# Side-chain edits in a minibinder against a phage head-tail joining protein

The target was a phage head-tail joining protein from Alphaproteobacteria.

Target sequence: MKRPVLNRKLSLEEPVRTPDGAGGFTQSWQVLGEHWAQVKPGSGRERAAGFATVSSIAFRITVRAAPDGAPSRPKPDQRFRDGSRIFRILAVTEADAGAQFLTCFAQEEVSA

Starting minibinder sequence: GKKTYKFVYYYDEYGNIYVYQAYEIDKNGNPIAPIELDDEFYGKPNELPGKDGKGKYATIEIEVDEDASLEEIVKKFKEKAKEKVKKELQ

Structure prediction before any mutation:
């Protein structure tokens, strides 16, 4: 297998609900860890197979696999952040036979 | 001068240590650049106890001389990480 080139720094974040002091909650994001990643646009097949009813751009984000149960192992509903760019994670799979890398199927959220 | 490297690793109940991220950090803890380690230092997640939730996550920061080789960085990591894991498993 050709090794991914992990040349983009991304922050992995999870959603956190915080009391707002008035009986409700605001949602914020907590950094779980930093990842060096390969970020590639998703193919048309991935959009067609998917999740493509939203105004978003599909991406494949490859990172080195943290073990199952590790706090920094990416999961669906988490996100990667690169400055102002947000990549919502929809699915995670092993990228290689040795399970050394994970492919995160993600959609970039485009702000209005 | 000196450089600081952050290792993110896990260990099992037998004291085996596996790295899954390593990178240089600046004085404020911000990641600067990744370190490429040989494959033998990384865990195989589907063969490790952490896959059933029994492994433990840890981090350690390693300070070395600016011109330290990768071998010296890894050696220092192993020495410090082994000591910490032994203490945690007692």
């Amino acid at each position: 297998m050709k090794r991914p080139v992990l040349n983009r720094k991304l922050s992995l974040e999870e959603p956190v609900r915080t009391p707002d002091g008035a009986g409700g909650f605001t949602q914020s994001w907590q950094v779980l860890g930093e990842h060096w990643a390969q970020v590639k646009p998703g193919s048309g097949r991935e959009r067609a197979a998917g999740f493509a009813t939203v105004s978003s751009i599909a991406f494949r984000i490859t990172v080195r696999a943290a073990p199952d149960g590790a706090p920094s192992r990416p999961k669906p509903d988490q996100r990667f952040r690169d400055g102002s760019r947000i990549f919502r994670i929809l699915a995670v799979t092993e990228a290689d036979a040795g399970a050394q890398f994970l492919t995160c199927f993600a959609q970039e959220e485009v702000s209005a | 001068g000196k450089k600081t490297y952050k290792f993110v690793y896990y260990y099992d109940e037998y004291g085996n240590i596996y790295v899954y991220q390593a990178y240089e950090i600046d004085k404020n803890g911000n990641p600067i650049a990744p370190i490429e380690l040989d494959d033998e230092f990384y865990g195989k997640p589907n063969e490790l106890p952490g896959k059933d939730g029994k492994g433990k996550y840890a981090t350690i920061e390693i300070e070395v001389d600016e011109d330290a080789s990768l071998e010296e960085i890894v050696k220092k990591f192993k020495e410090k990480a082994k000591e910490k894991v032994k203490k945690e498993l007692q």

All structures and binding effects described here were predicted by computation, and none was measured.

## 1. Tyr23Phe, Pro34Ile and Gly50Ser

The first mutant combined the binder edits Tyr23Phe, Pro34Ile and Gly50Ser, and its predicted effect was negative. The edits removed a hydroxyl from the second strand, replaced a rigid ring with a branched side chain in the third, and restricted a flexible loop position. Neither the start nor the mutant could be placed reliably on the target, so no contact or single edit could be blamed. The start remained the running best.

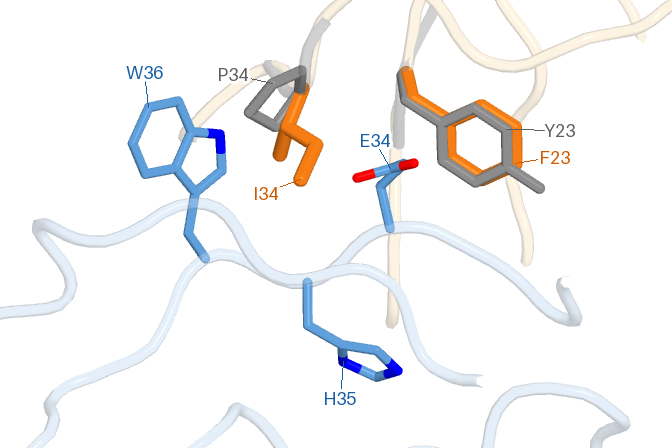
Pro34Ile and Tyr23Phe near target Glu34, His35 and Trp36, with the old binder laid onto the new pose, old side chains in gray, new ones in orange and target residues in blue. Dashes in these pictures mark polar contacts in a single prediction; a bond that most other predictions lack is treated as absent in the text.

## 2. Ala33Gln

Ala33Gln, in the binder's third strand, was predicted to be tolerated. A methyl group gave way to a longer, polar amide, but the binding geometry stayed uncertain and the edit was not kept.

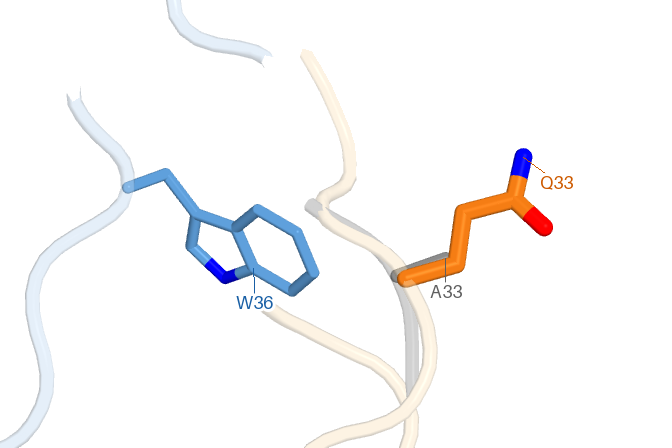
Ala33Gln with target Trp36.

## 3. Ala33Pro, Asp39Ala and Lys51Phe

Together, Ala33Pro, Asp39Ala and Lys51Phe were predicted to be damaging. Proline removed a backbone hydrogen-bond donor from the binder's third strand, and the other edits replaced charged loop residues with nonpolar ones. Any of these might have been costly, and there was no dependable model of the complex to distinguish them. All were discarded.

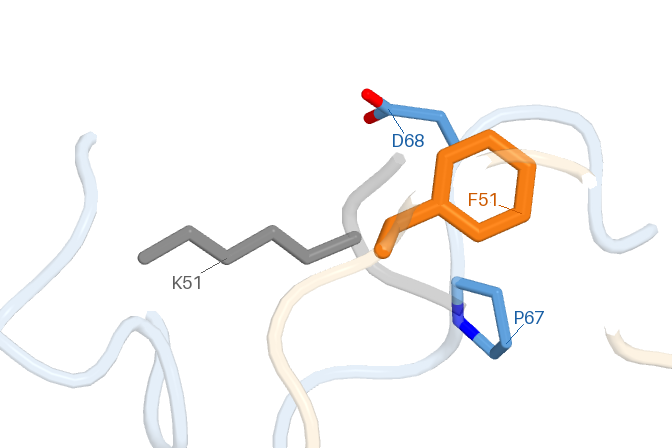
Lys51Phe near target Pro67 and Asp68, with the old binder superposed on the new pose.

## 4. Pro31Glu

The predicted effect of Pro31Glu was neutral. This binder loop gained backbone freedom and a negative charge, yet the mutant, like the start, had no well-defined position on the target. Proline was retained.

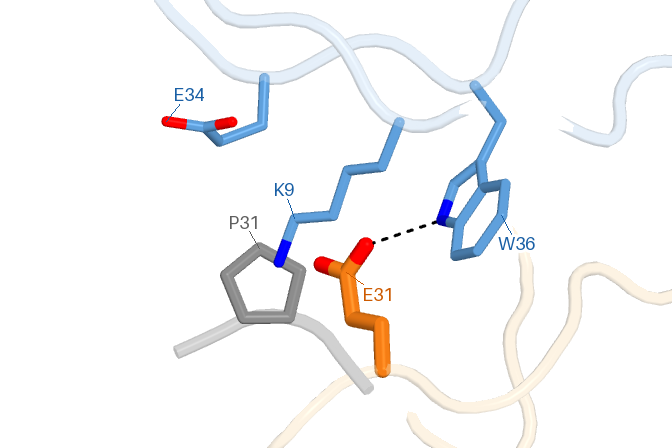
Pro31Glu with target Lys9, Glu34 and Trp36.

## 5. Pro34Phe

Pro34Phe had a negative predicted effect and was dropped. It put a large aromatic group in place of a compact ring in the binder's third strand. With both complexes uncertain, contacts could not explain the decline.

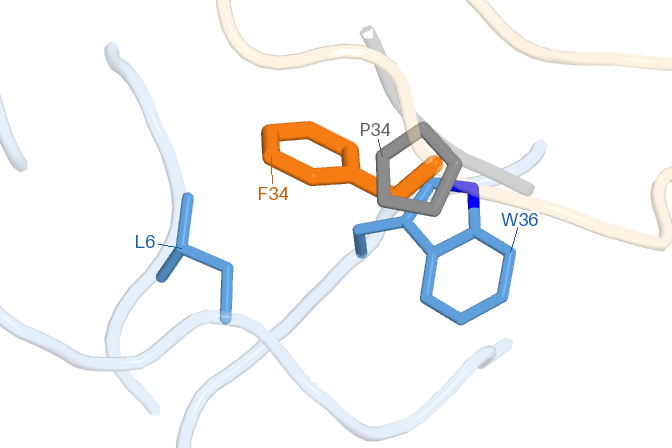
Pro34Phe with target Leu6 and Trp36.

## 6. Tyr10Glu

Tyr10Glu was predicted to be damaging, leaving the start as the running best. The binder's first strand exchanged a broad aromatic surface for a carboxylate. Tyrosine generally suits strands better than glutamate does, which may have mattered, but neither design yielded trustworthy contacts.

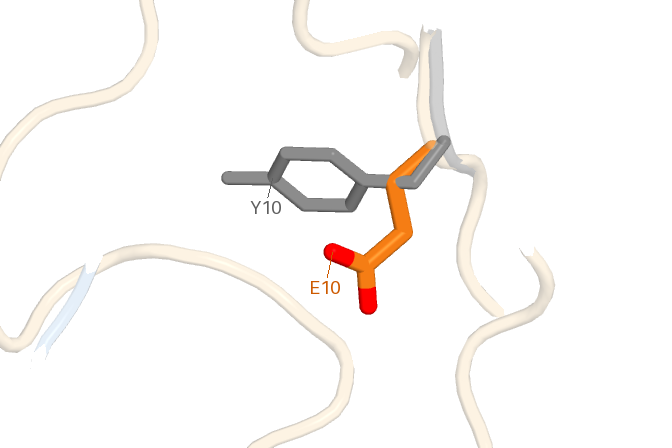
Tyr10Glu, with the old binder laid onto the new pose and no target residue close enough to draw.

## 7. Tyr20Phe

Tyr20Phe, in the binder's second strand, was predicted to be advantageous, and this mutant became the running best. Whereas the start had no reliable placement, the binder now settled with Phe20 against target His35, Arg64 and Ala66.

The two side chains differ only by a hydroxyl. Burying that group without a hydrogen-bond partner is costly, so a plausible inference was that the site accommodated an aromatic ring but lacked either room or a partner for an oxygen at its tip.

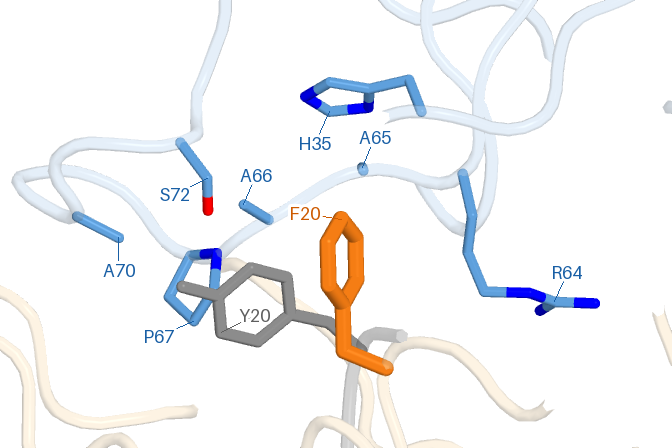
Tyr20Phe among target residues including His35, Arg64, Ala66 and Ser72.

## 8. Asn46Lys

Asn46Lys was predicted to be tolerated, with no clear advantage over the running best. Asn46, in a binder loop, had made no persistent contact with the target, whereas lysine formed a salt bridge with target Glu94. Surface ion pairs often barely repay the cost of displacing water and immobilizing a long side chain, which may explain the even result. The edit was not adopted from this mutant.

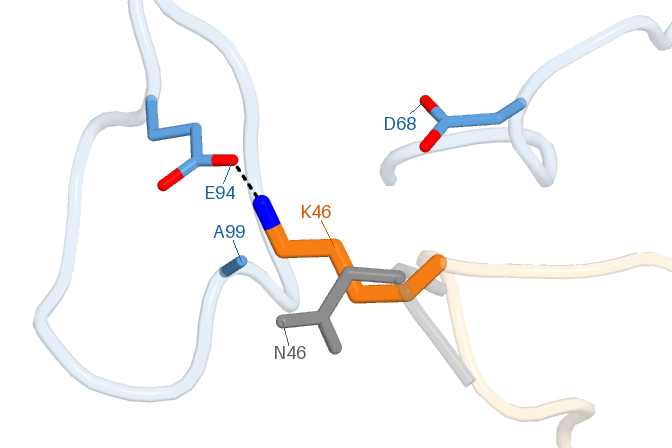
Asn46Lys with target Asp68, Glu94 and Ala99.

## 9. Lys44Ser

For Lys44Ser, the predicted effect was negative, and lysine stayed. Neither side chain at this binder loop position engaged the target consistently, so direct contacts did not account for the result. An effect on loop shape or overall charge was possible.

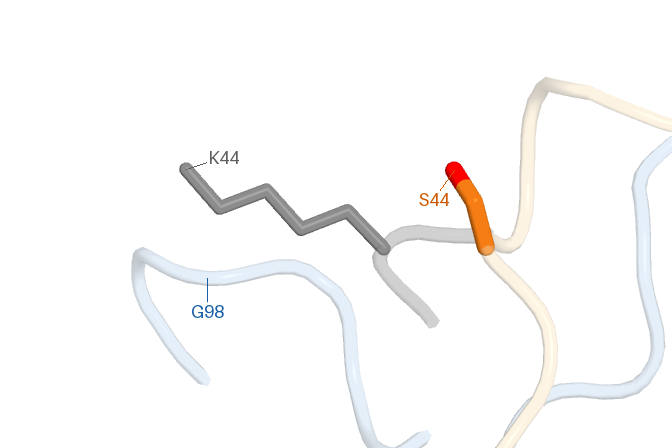
Lys44Ser with target Gly98.

## 10. Tyr23Val

Tyr23Val was predicted to be severely damaging and was rejected. In the running best, Tyr23 on the binder's second strand lay against target Trp36. With valine, the binder could no longer be positioned with confidence. Valine favors strands, so the likelier cause was lost reach and surface: a short, branched side chain cannot cover an indole as an aromatic ring can.

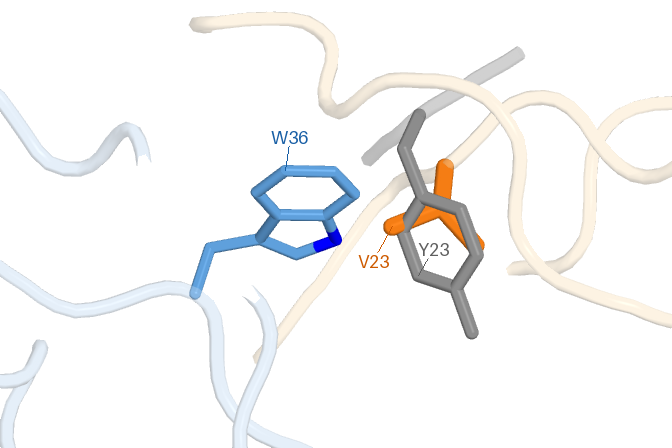
Tyr23Val with target Trp36.

## 11. Tyr10Gln

A strongly negative predicted effect followed from Tyr10Gln. Binder Tyr10 had rested against target Pro67, and the glutamine mutant lost its defined binding geometry. Aromatic faces pair well with proline rings, whereas a flexible amide offers much less nonpolar surface. Together with the earlier decline for glutamate, this suggested a need for a ring at this position. Tyrosine was kept.

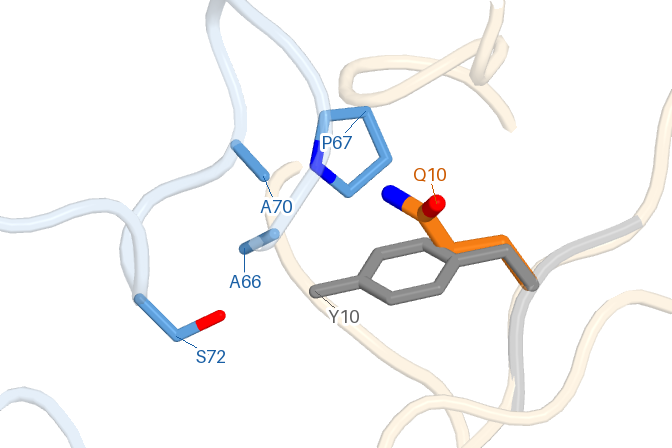
Tyr10Gln near target Ala66, Pro67, Ala70 and Ser72, with the mutant laid onto the earlier design's pose.

## 12. Pro31Ile

Pro31Ile was predicted to be highly damaging and was not carried forward. Binder Pro31 had nestled against target Lys9 and Trp36, while isoleucine left the whole arrangement uncertain. Since both residues are nonpolar, proline's compact shape or its restraint of the loop probably mattered more than hydrophobicity. Glutamate had been tolerated here, but only in the starting design, which may have had no settled interface to lose.

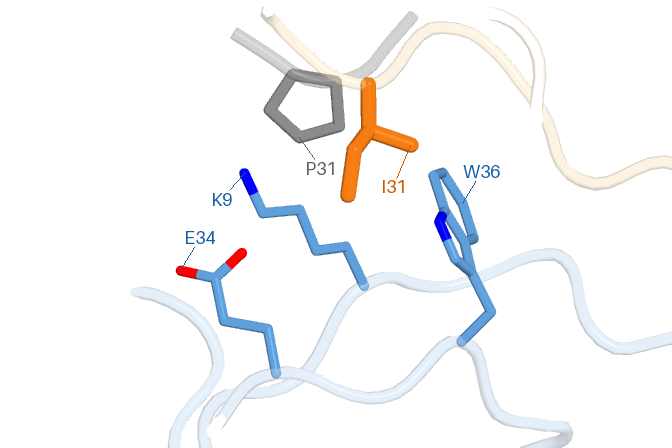
Pro31Ile with target Lys9, Glu34 and Trp36.

## 13. Gly50Lys

The predicted effect of Gly50Lys was negative. Gly50, in a binder loop, had brushed target Pro67, Asp68, Gly69 and Ala70. Lysine kept only a glancing contact with Asp68 and formed no salt bridge despite the opposite charge. The absence of a side chain may have let the two loops approach closely, and glycine was retained.

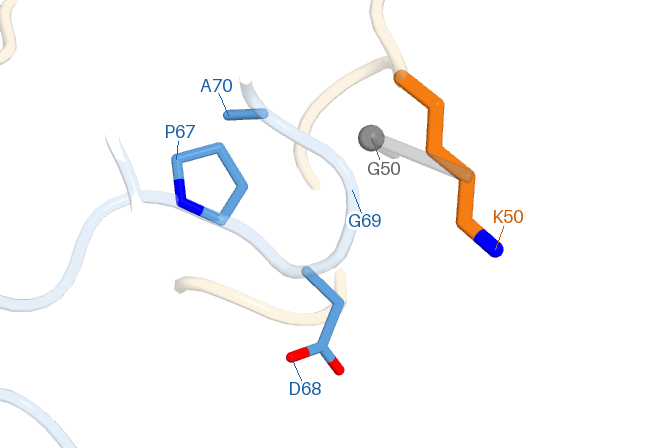
Gly50Lys beside target Pro67, Asp68, Gly69 and Ala70.

## 14. Pro34Phe in the Phe20 background

Pro34Phe, now made in the binder carrying Phe20, had a strongly negative predicted effect. Binder Pro34 had sat against target Trp36, but the mutant had no reliable placement, and the running best was unchanged. Although phenylalanine can stack with tryptophan, its bulk may have crowded this site, or losing proline may have altered the strand. Either reading agreed with the earlier declines for phenylalanine alone and for isoleucine among other edits.

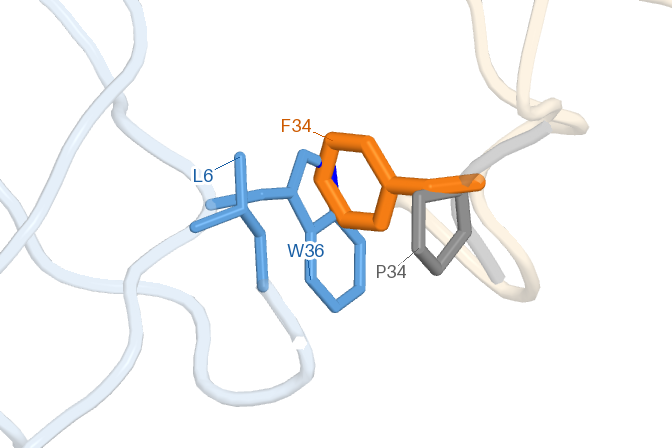
Pro34Phe near target Leu6 and Trp36, with the mutant superposed on the earlier design's pose.

## 15. Phe20Trp, Asn46Lys and Gly55Val

The combination of Phe20Trp, Asn46Lys and Gly55Val was predicted to be advantageous, and all three edits entered the running best. Binder Trp20 preserved the contacts with target His35, Arg64 and Ala66, extended to Ser72, and formed a hydrogen bond to the backbone of Arg64. An indole offers both a wider surface than phenylalanine and an NH donor, placed differently from the hydroxyl of the original tyrosine.

Neither of the edited binder loop positions had previously held a lasting target contact. Lys46 now lay against target Glu94 and Ala99, forming a salt bridge with the former, and Val55 grazed target Pro67. Because Asn46Lys alone had been neutral, tryptophan was a plausible source of the gain, but no mutant separated its contribution from those of its companions.

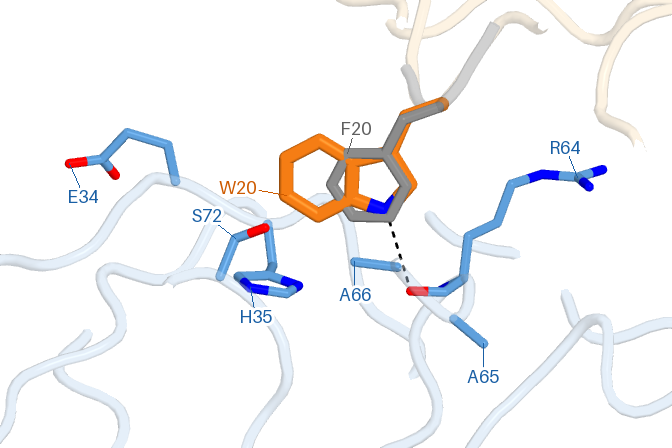
Phe20Trp among target residues including His35, Arg64, Ala66 and Ser72.

## 16. Val8Glu

Val8Glu had a positive predicted effect, making this mutant the running best. Valine, on the binder's first strand, had no sustained contact with the target, and glutamate only skimmed target Glu34. Elsewhere, binder Asp39 gained contact with target Gln100, binder Glu36 lost its salt bridge with target Arg64, and binder Lys46 no longer rested on target Ala99.

A faint contact between two acidic residues did not explain the improvement. The scattered changes hinted at an adjustment in how the binder sat, but the cause remained unclear.

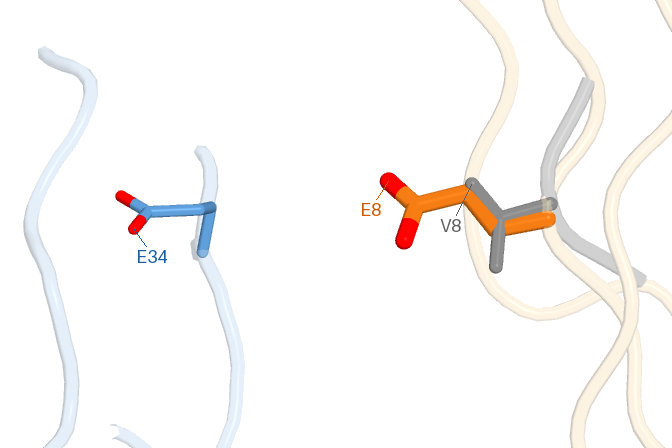
Val8Glu with target Glu34.

## 17. Tyr10Trp

Tyr10Trp was predicted to be tolerated, but it did not displace the running best. Both rings lay against target Pro67 and Ala70, although only tyrosine formed a hydrogen bond to target Ser72. In the mutant, binder Tyr23 gained a hydrogen bond to target Lys9, and the backbones of binder Lys51 and target Asp68 formed another. Binder Lys46 regained contact with target Ala99, while binder Asp39 lost its contact with target Gln100.

Set beside the glutamate and glutamine mutants, this result suggested that aromatic packing was the main requirement at binder position 10. The bond to target Ser72 was either dispensable or offset by the other changes.

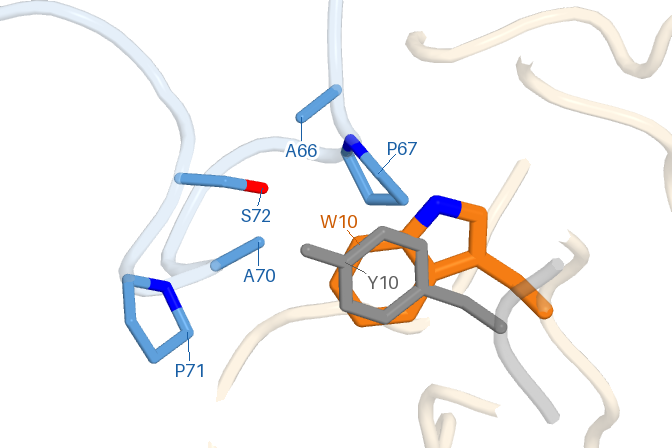
Tyr10Trp with target Ala66, Pro67, Ala70, Pro71 and Ser72.

## The overall best design and the target's preferences

The best design was mutant 16, which differed from the start by Val8Glu, Tyr20Trp, Asn46Lys and Gly55Val. It ranked far above the start in the predictions, and its interface was modelled with confidence.

Final sequence: GKKTYKFEYYYDEYGNIYVWQAYEIDKNGNPIAPIELDDEFYGKPKELPGKDGKVKYATIEIEVDEDASLEEIVKKFKEKAKEKVKKELQ

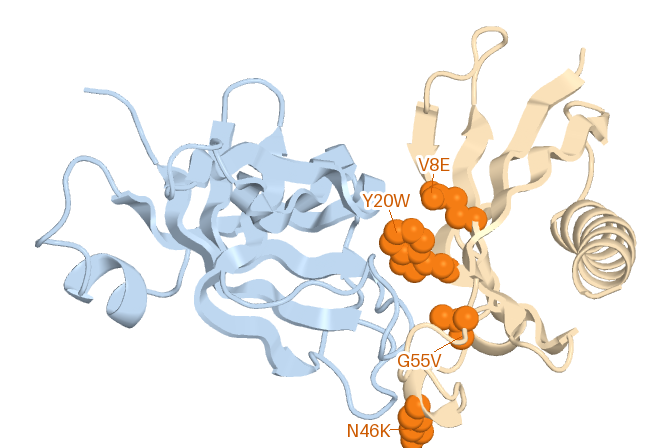
The whole final complex, with the target in pale blue, the binder in pale orange and the side chains that differ from the start as orange spheres.

The predictions favored an aromatic residue at binder position 20, against target His35, Arg64 and Ala66. Phenylalanine was preferred to tyrosine, and the best design carried tryptophan, which also bonded to the target backbone. At binder position 10, either tyrosine or tryptophan suited target Pro67 and Ala70.

Around target Trp36, the favored arrangement was an aromatic ring and compact prolines: binder Tyr23, Pro31 and Pro34, with the first two also meeting target Lys9. Binder Gln21, which was never varied, formed hydrogen bonds to the backbone of target Glu34 and Trp36.

Binder loops completed the modelled interface. Asp39 paired with target Arg3 and touched target Gln100, while binder Tyr42, Pro45, Leu48 and Val55 lay against target Arg64, Ala65, Pro67 and Ala70, respectively. Their individual contributions were not isolated. At the margins of the binder's interface, the predictions preferred Gly50 to lysine and, for reasons the contacts did not reveal, Glu8 to valine and Lys44 to serine.

The edits most strongly disfavored were those that exchanged the binder's aromatic rings at positions 10 and 23 for smaller, nonaromatic side chains, or its contacting prolines for bulkier hydrophobic ones. An added salt bridge to target Glu94 brought no predicted benefit by itself. Above all, the predictions favored closely fitted rings around target Trp36 and along the target segment from Arg64 to Ser72.